# Two Helices on a DNA Binding Protein: Reading a Minibinder Interface

## The target and its site

The target is a DNA binding protein, or possibly one domain of it. Its sequence is: MNTVELSLFIEANYPATATSIAQRKAIFGVGANDAHYATQPRVNGKQIKDPAYRAWVNMLVRAYNQKYHAARPTYSDVTACKDWHSFSAFRAWWLDNYKEGWQLDKDLLVPGNREYSPDACIYIPSRLNAFTIDCGVVRGGLPIGVSIYKPTGKYQSHCNNPITGNRRRLGYFTTPEAAHDTWLNYKLALADQLKPDMDTIDQRIHPNVVTIIKALR

The binder is a minibinder of 91 residues, and it starts as: SSEQAAEAAERLRKLIRMFLRSFLANQTDPGSRARLRDSPSRSSSSGGDIAFRVEIEFEGIDPDRASNLASALRRLAKHLGVRGFELKVRR

The predicted pose of the binder on its target:
Amino acid sequence: MNTVELSLFIEANYPATATSIAQRKAIFGVGANDAHYATQPRVNGKQIKDPAYRAWVNMLVRAYNQKYHAARPTYSDVTACKDWHSFSAFRAWWLDNYKEGWQLDKDLLVPGNREYSPDACIYIPSRLNAFTIDCGVVRGGLPIGVSIYKPTGKYQSHCNNPITGNRRRLGYFTTPEAAHDTWLNYKLALADQLKPDMDTIDQRIHPNVVTIIKALR
Amino acid sequence: SSEQAAEAAERLRKLIRMFLRSFLANQTDPGSRARLRDSPSRSSSSGGDIAFRVEIEFEGIDPDRASNLASALRRLAKHLGVRGFELKVRR
């Protein structure tokens, strides 16, 4: 069974008891599990979890968990739309939009978006998700794609290439700005090479990826 | 394509039997039974209207549980892209 089939199997086979429904509490004070079935049934002594429920809770963690925000401060103003405080409303969307092994994204359809919603969210492959992640939170003040080459003190430009799977060295420069501009041009060229793949998912993705990349520093 | 449609319908048929077998195994009433029939729909001879029809007749099953199973099977058919899926549930 694939992931969606497993969620439907759990719905079909494991009704919620009146006791378990009565004991349900709002997740982070916000999320209501309104499923008519057991989303975490115990089967042969082992708990299994509805993958739709897991996805919903993970979204709520990113939006409302203070420990997650402390580790990821860029998420401190993220929310979920009111409709998606209901598990069943989220799951209705998830059943129609989930792609096997892909990841939920809130940013590529609406750059700068801070709210999980059916209009802004899409499932994307891990390679595309990794392509747009800014991993430079701890770069020590250098622009993205730039490091110091200690033997000479020059600025090295580098970029991961998701098509080859390798990190590409793009040269050495006297300023961090020149190294970053070289990264930017290379990154934009990679985005253009990935455009056919992006367009098969949603035609809005490529221009938004270009916008996001140009905003990275 | 008609090949993809046939594969989806066969996948759906296998999953319906798996879901129903597990559903029945989870019933505590020893009188709990189900009878399954599957066939092409009444419009199977017209191009593009081929339907996959399943009839499930239950005995000794809680109506709400039978309704929940039917709902899950209809969602399963939608997810698999099986067009013209008809499910009839009888008590």

The site on the target is mixed. Helical residues V4, L8, F9 and A12 offer greasy surface, while E5, E11, R91 and D96 bring charge. N13 ends this stretch, and the loop residues M1, N2, Y14, P15 and H36 lie around it. The binder meets this surface with two helices: helix 1, from about R11 to N26, and helix 2, from about R65 to position 79.

Both the structures and the verdicts on binding here come from computation; nobody has measured them. Each step tests one or more substitutions in the reference, which is the best design so far. A variant becomes the new reference only if it is predicted to bind better.

## R65Q, N68Q, L76I and L80K

Problem: Does binding survive R65Q, N68Q, L76I and L80K, made together on helix 2, intact?

Solution: No, it is predicted to weaken greatly, and the reference stays. In the reference, R65 lies against the target's P15, N68 against H36 and L76 against L8, while L80 only grazes E5. The model finds no reliable placement for the variant, so there are no new contacts to compare. L80K puts a charge where a greasy side chain was, which may hurt, but four substitutions at once leave the cause open.

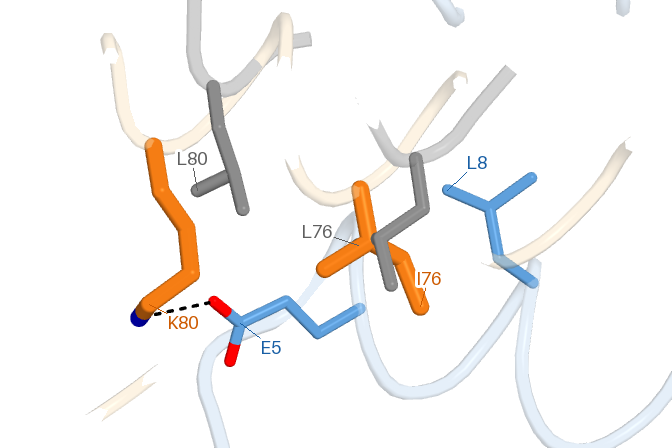
Close-up of L76I and L80K near target residues E5 and L8, with the old side chains gray, the new ones orange and the target's residues blue. Throughout, dashed lines are the polar contacts of just the one model drawn; the description keeps to bonds found in a majority of the models.

## N26S

Problem: Claim: the N26S variant and the reference bind the target about equally. True or false?

Solution: True, about equally, as far as the prediction can tell; the reference is kept. N26 sits near the end of helix 1, where its side chain hydrogen-bonds to the backbone of the target's N13. The shorter S26 makes only slight contact with N13. Presumably that one hydrogen bond adds little to the predicted binding.

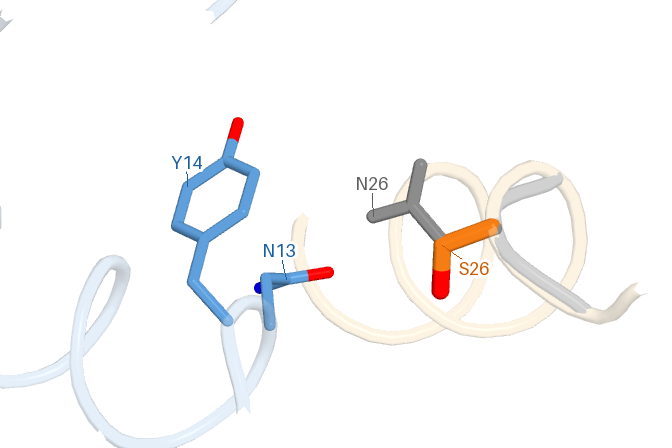
Close-up of N26S near target residues N13 and Y14.

## L76I

Problem: After L76I, how well does this binder bind?

Solution: Probably less well than before, so L76 stays. This helix 2 leucine packs against the target's L8. I76 still does, and it reaches E5 too, but the neighboring R75 loses its salt bridge with E11 and rests on L95 instead. The two side chains are equally greasy and differ in shape, so a likely reason is that the branched isoleucine fits less well here and disturbs its charged neighbor.

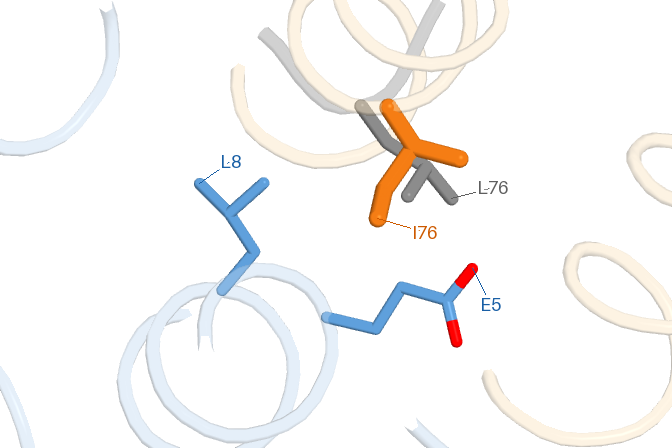
Close-up of L76I near target residues E5 and L8.

## N68D

Problem: Assume N68D were introduced. Is binding to the target predicted to drop?

Solution: No, it is predicted to stay level, and the reference is unchanged. N68, on helix 2, lies against the target's H36, and D68 does the same. The binder's R65 also gains a hydrogen bond from its side chain to the backbone of A12. Asparagine and aspartate are close in size, which may be why the contact with H36 survives the added negative charge.

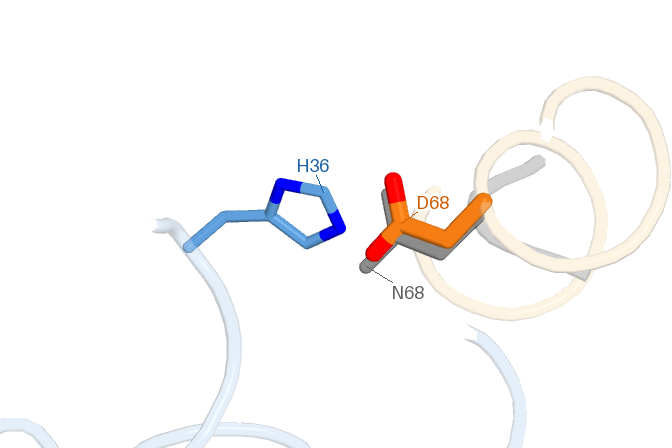
Close-up of N68D near target residue H36.

## L15H, N68L, A72I and R75A

Problem: Choose one label for the set L15H, N68L, A72I and R75A: beneficial, detrimental or neutral.

Solution: Detrimental, and by a wide margin in the prediction; none of the four is kept. In the reference, L15 on helix 1 packs against the target's E5. On helix 2, N68 meets H36, A72 meets A12, and R75 packs on L8 while pairing with E11, despite having the like-charged R91 nearby. The variant has no trustworthy modelled pose. R75A removes the positive charge that pairs with E11, a plausible part of the loss, though the set cannot be untangled.

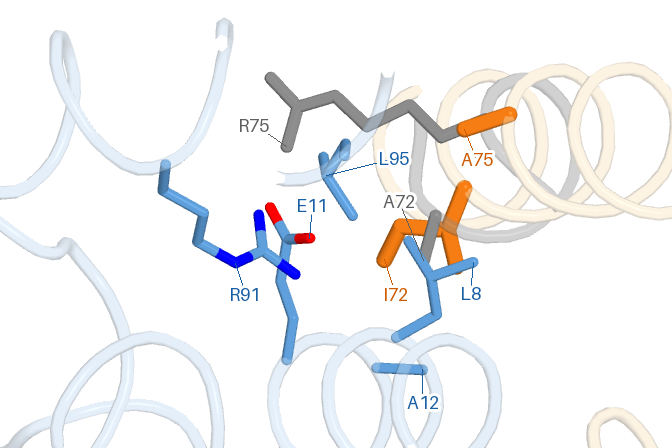
Close-up of A72I and R75A near target residues L8, E11, A12, R91 and L95.

## F23T, N26Q, A72K and R75H

Problem: Does binding survive F23T, N26Q, A72K and R75H together?

Solution: No, it is predicted to weaken greatly, and the reference remains. F23, on helix 1, hydrogen-bonds to the target's N13 through its own backbone, while N26 uses its side chain to reach N13's backbone. On helix 2, A72 packs on A12, and R75 packs on L8 and pairs with E11. Again the model offers no dependable pose. A72K places a long, charged side chain where a small one met A12, which may contribute, but no single substitution can be blamed.

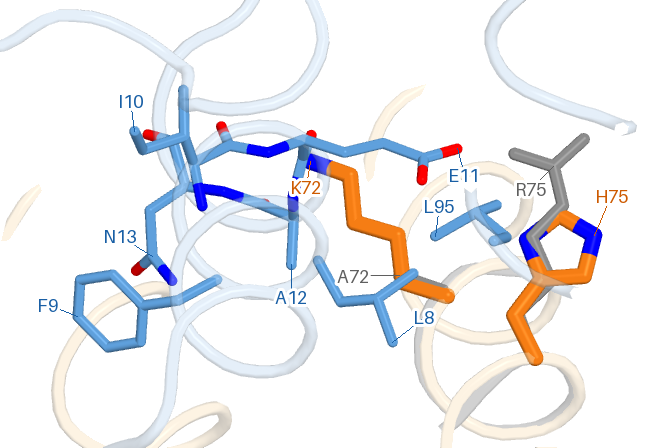
Close-up of R75H and A72K, with the variant laid onto the earlier design's pose, near target residues including L8, E11, A12 and L95.

## H79Y

Problem: Claim: the H79Y variant and the reference bind the target about equally. True or false?

Solution: False; the variant is predicted to bind better, and Y79 is carried forward in the new reference. H79 sits toward the end of helix 2 and packs on the target's V4. Y79 keeps that contact and adds a hydrogen bond to N2. Tyrosine probably suits this spot because it offers an aromatic ring and a polar hydroxyl in one side chain.

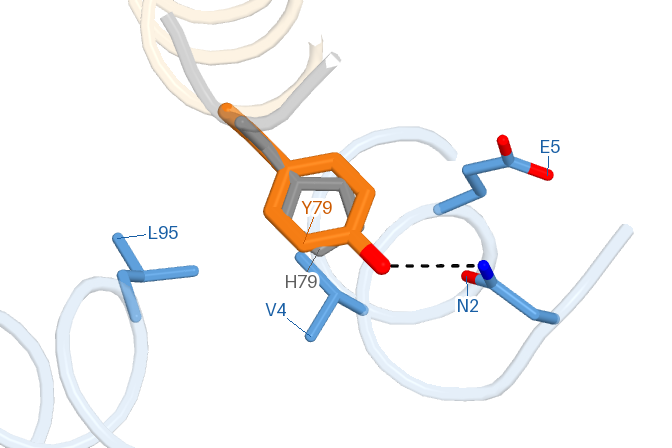
Close-up of H79Y near target residues N2, V4, E5 and L95.

## F19V, S22M, S71K and A72Y

Problem: After F19V, S22M, S71K and A72Y, how well does this binder bind?

Solution: Probably far less well than before, so all four are dropped. On helix 1, F19 packs on the target's L8, F9 and A12, and S22 packs on F9 and hydrogen-bonds to N13. On helix 2, A72 packs on E11 and A12, while S71 only brushes E11. No confident arrangement emerges for the variant. F19V shrinks a large aromatic side chain and A72Y enlarges a small one, so a poorer fit is likely, but the shares cannot be separated.

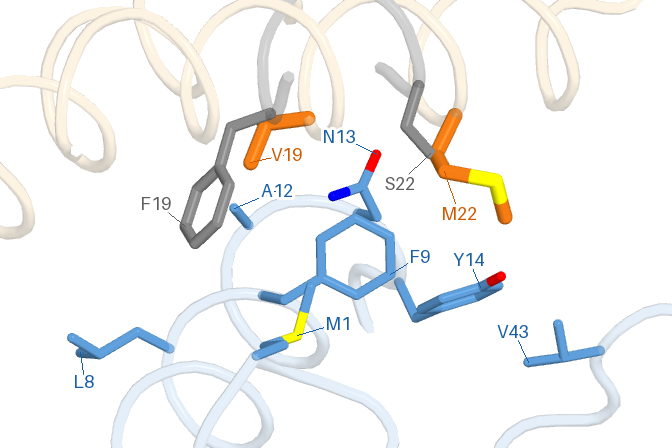
Close-up of F19V and S22M near target residues including L8, F9, A12 and N13.

## S22T, N68Q, L69F and K78R

Problem: Assume S22T, N68Q, L69F and K78R were introduced. Is binding to the target predicted to drop?

Solution: No, it is predicted to rise, and all four join Y79 in the new reference. On helix 1, T22 gives up the hydrogen bond to the target's N13 but packs on both F9 and N13. On helix 2, Q68 still meets H36, R78 keeps the salt bridge with D96, and F69 packs on A12, which L69 hardly reached. N26 also hydrogen-bonds to N13's backbone. The larger, aromatic F69 may well help, but the gain belongs to the set.

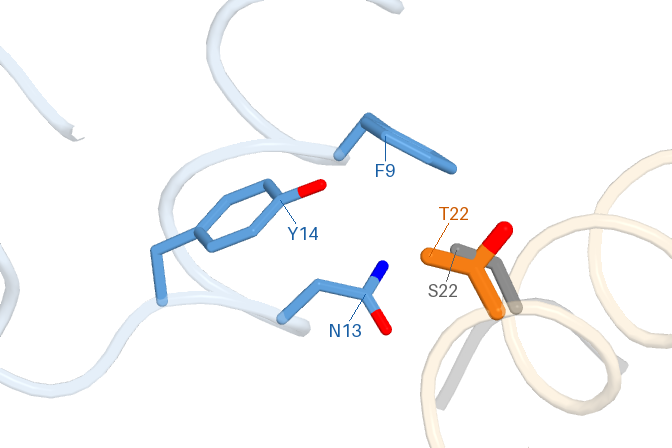
Close-up of S22T near target residues F9, N13 and Y14.

## Y79M

Problem: Choose one label for Y79M: beneficial, detrimental or neutral.

Solution: Detrimental, according to the prediction, so Y79 stays. M79 still packs on the target's V4 and adds L95, but it loses the hydrogen bond to N2. Methionine has no hydroxyl to offer, and the extra greasy contact apparently does not make up for that.

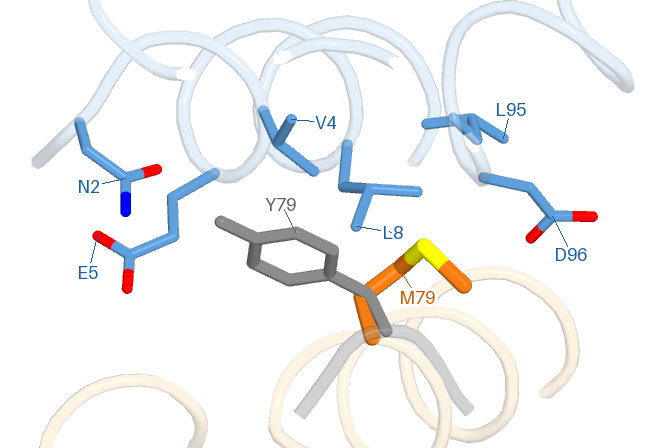
Close-up of Y79M near target residues including N2, V4 and L95.

## F23L, N26D, F69W and R78M

Problem: Does binding survive F23L, N26D, F69W and R78M intact?

Solution: No, it is predicted to weaken greatly, and the reference holds. L23 keeps the backbone hydrogen bond to the target's N13, and W69 still packs on A12. D26, however, barely meets N13, and M78 has no steady partner where R78 paired with D96. The lost charge pair is a reasonable suspect, though the four substitutions were not tested apart.

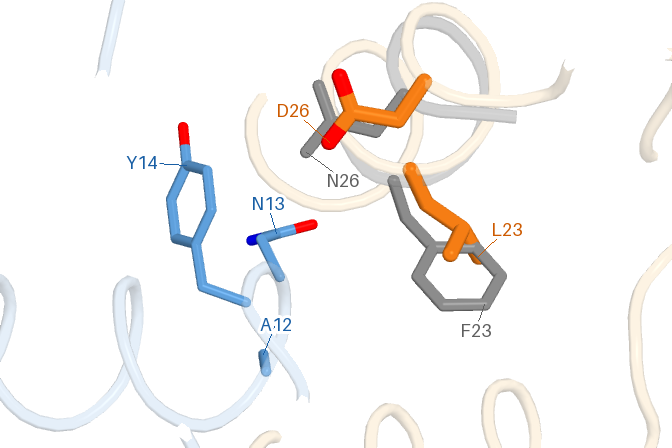
Close-up of F23L and N26D near target residues A12, N13 and Y14.

## R65T

Problem: Claim: the R65T variant and the reference bind the target about equally. True or false?

Solution: True, about equally, by prediction; R65 is retained. At the start of helix 2, R65 packs on the target's P15, while the shorter T65 hardly reaches it. That contact probably carries little weight.

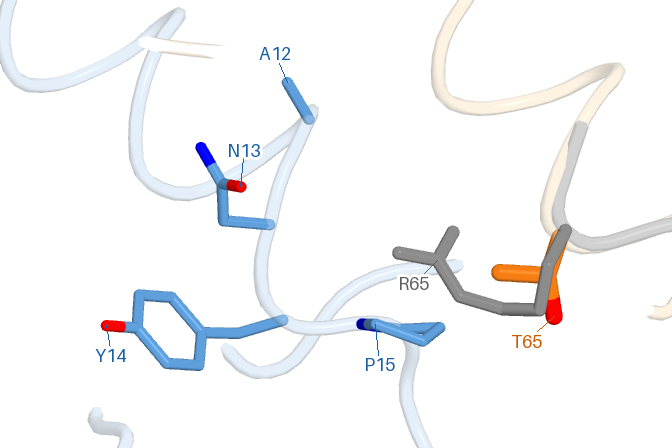
Close-up of R65T near target residues A12, N13, Y14 and P15.

## R83K

Problem: After R83K, how well does this binder bind?

Solution: Probably about as well as before, and the reference is unchanged. Residue 83 lies in a loop and has no steady contact with the target as either arginine or lysine. The positive charge is also preserved, so a level result is unsurprising.

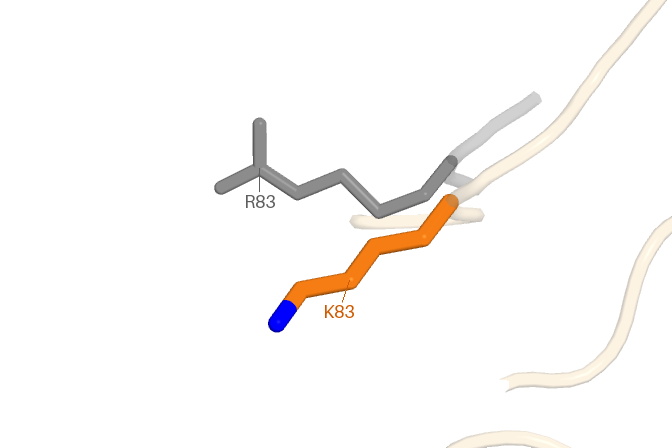
Close-up of R83K, with no target residue close enough to be drawn.

## F69I

Problem: Assume F69I were introduced. Is binding to the target predicted to drop?

Solution: Yes, it is predicted to drop sharply, so F69 stays. I69 only skims the target's A12, where F69 packs. The change also reaches helix 1: M18 loses M1, and F19 loses L8 and F9, touching N13 instead. New contacts from L76 and Y79 to E5 do not compensate. Isoleucine is smaller and not aromatic, so it probably fills this part of the interface poorly.

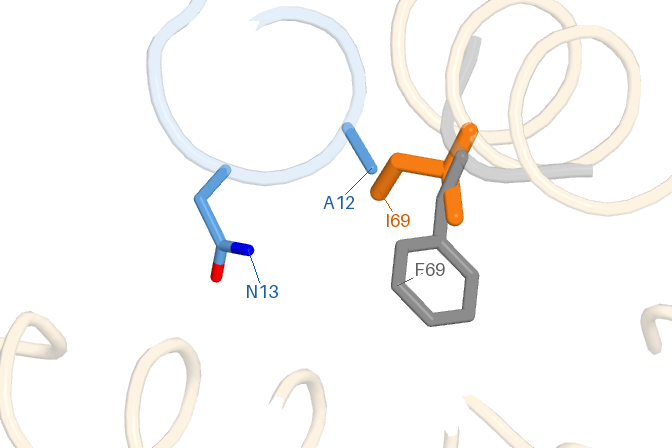
Close-up of F69I near target residues A12 and N13.

## N26Q

Problem: Choose one label for N26Q: beneficial, detrimental or neutral.

Solution: Neutral, as predicted, and N26 is kept. Q26 retains the hydrogen bond to the backbone of the target's N13, packs on N13 and Y14, and adds a hydrogen bond to Y14. The contacts do not explain why these additions bring no predicted gain.

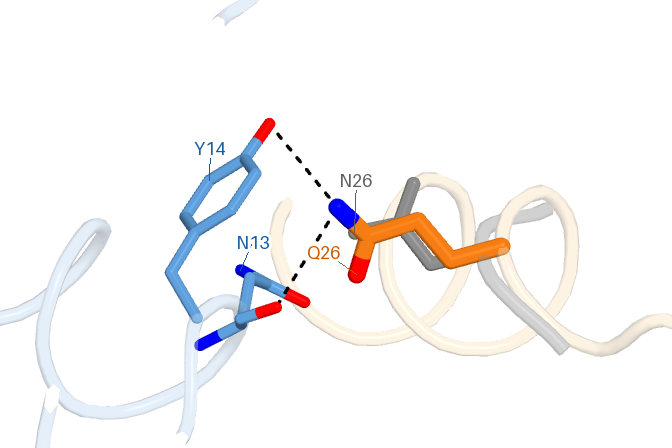
Close-up of N26Q near target residues N13 and Y14.

## The best design

The best design carries S22T, N68Q, L69F, K78R and H79Y, and is predicted to bind far better than the starting one. Its sequence is: SSEQAAEAAERLRKLIRMFLRTFLANQTDPGSRARLRDSPSRSSSSGGDIAFRVEIEFEGIDPDRASQFASALRRLARYLGVRGFELKVRR

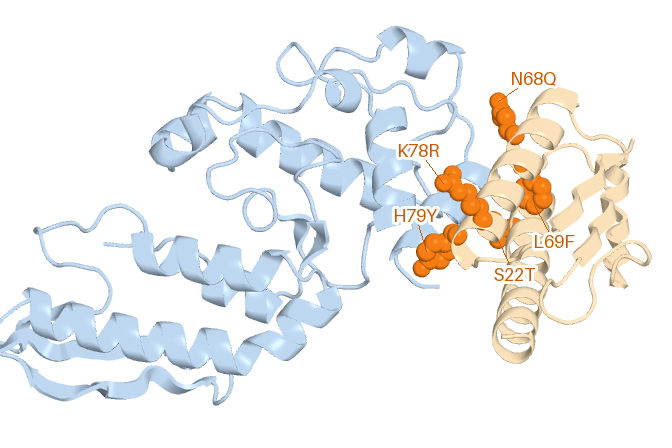
The whole complex, with the target pale blue, the binder pale orange, and the side chains that differ from the start shown as orange spheres.

## What this target wants from a binder

The clearest lessons come from substitutions made alone. At position 79, the predictions favor tyrosine over both histidine and methionine, consistent with a need to pack on V4 and hydrogen-bond to N2 at once. At position 69 they strongly favor phenylalanine over isoleucine against A12. At position 76 they favor leucine over isoleucine against L8.

Other positions look important but were changed only in groups. F19 covers L8, F9 and A12, so a large aromatic side chain seems sensible there. R75 pairs with E11, and R78 with D96, so positive charge is the natural choice at both. A72 sits close to E11 and A12, and every set that replaced it with something larger fared badly, which makes a small side chain the cautious choice.

Some positions are forgiving. Asparagine, serine and glutamine perform about alike at position 26, as do arginine and threonine at 65, asparagine and aspartate at 68, and arginine and lysine at 83.

What to avoid, then, is trimming the aromatic side chain at 69, giving up the polar group at 79, or counting contacts as if each were worth the same.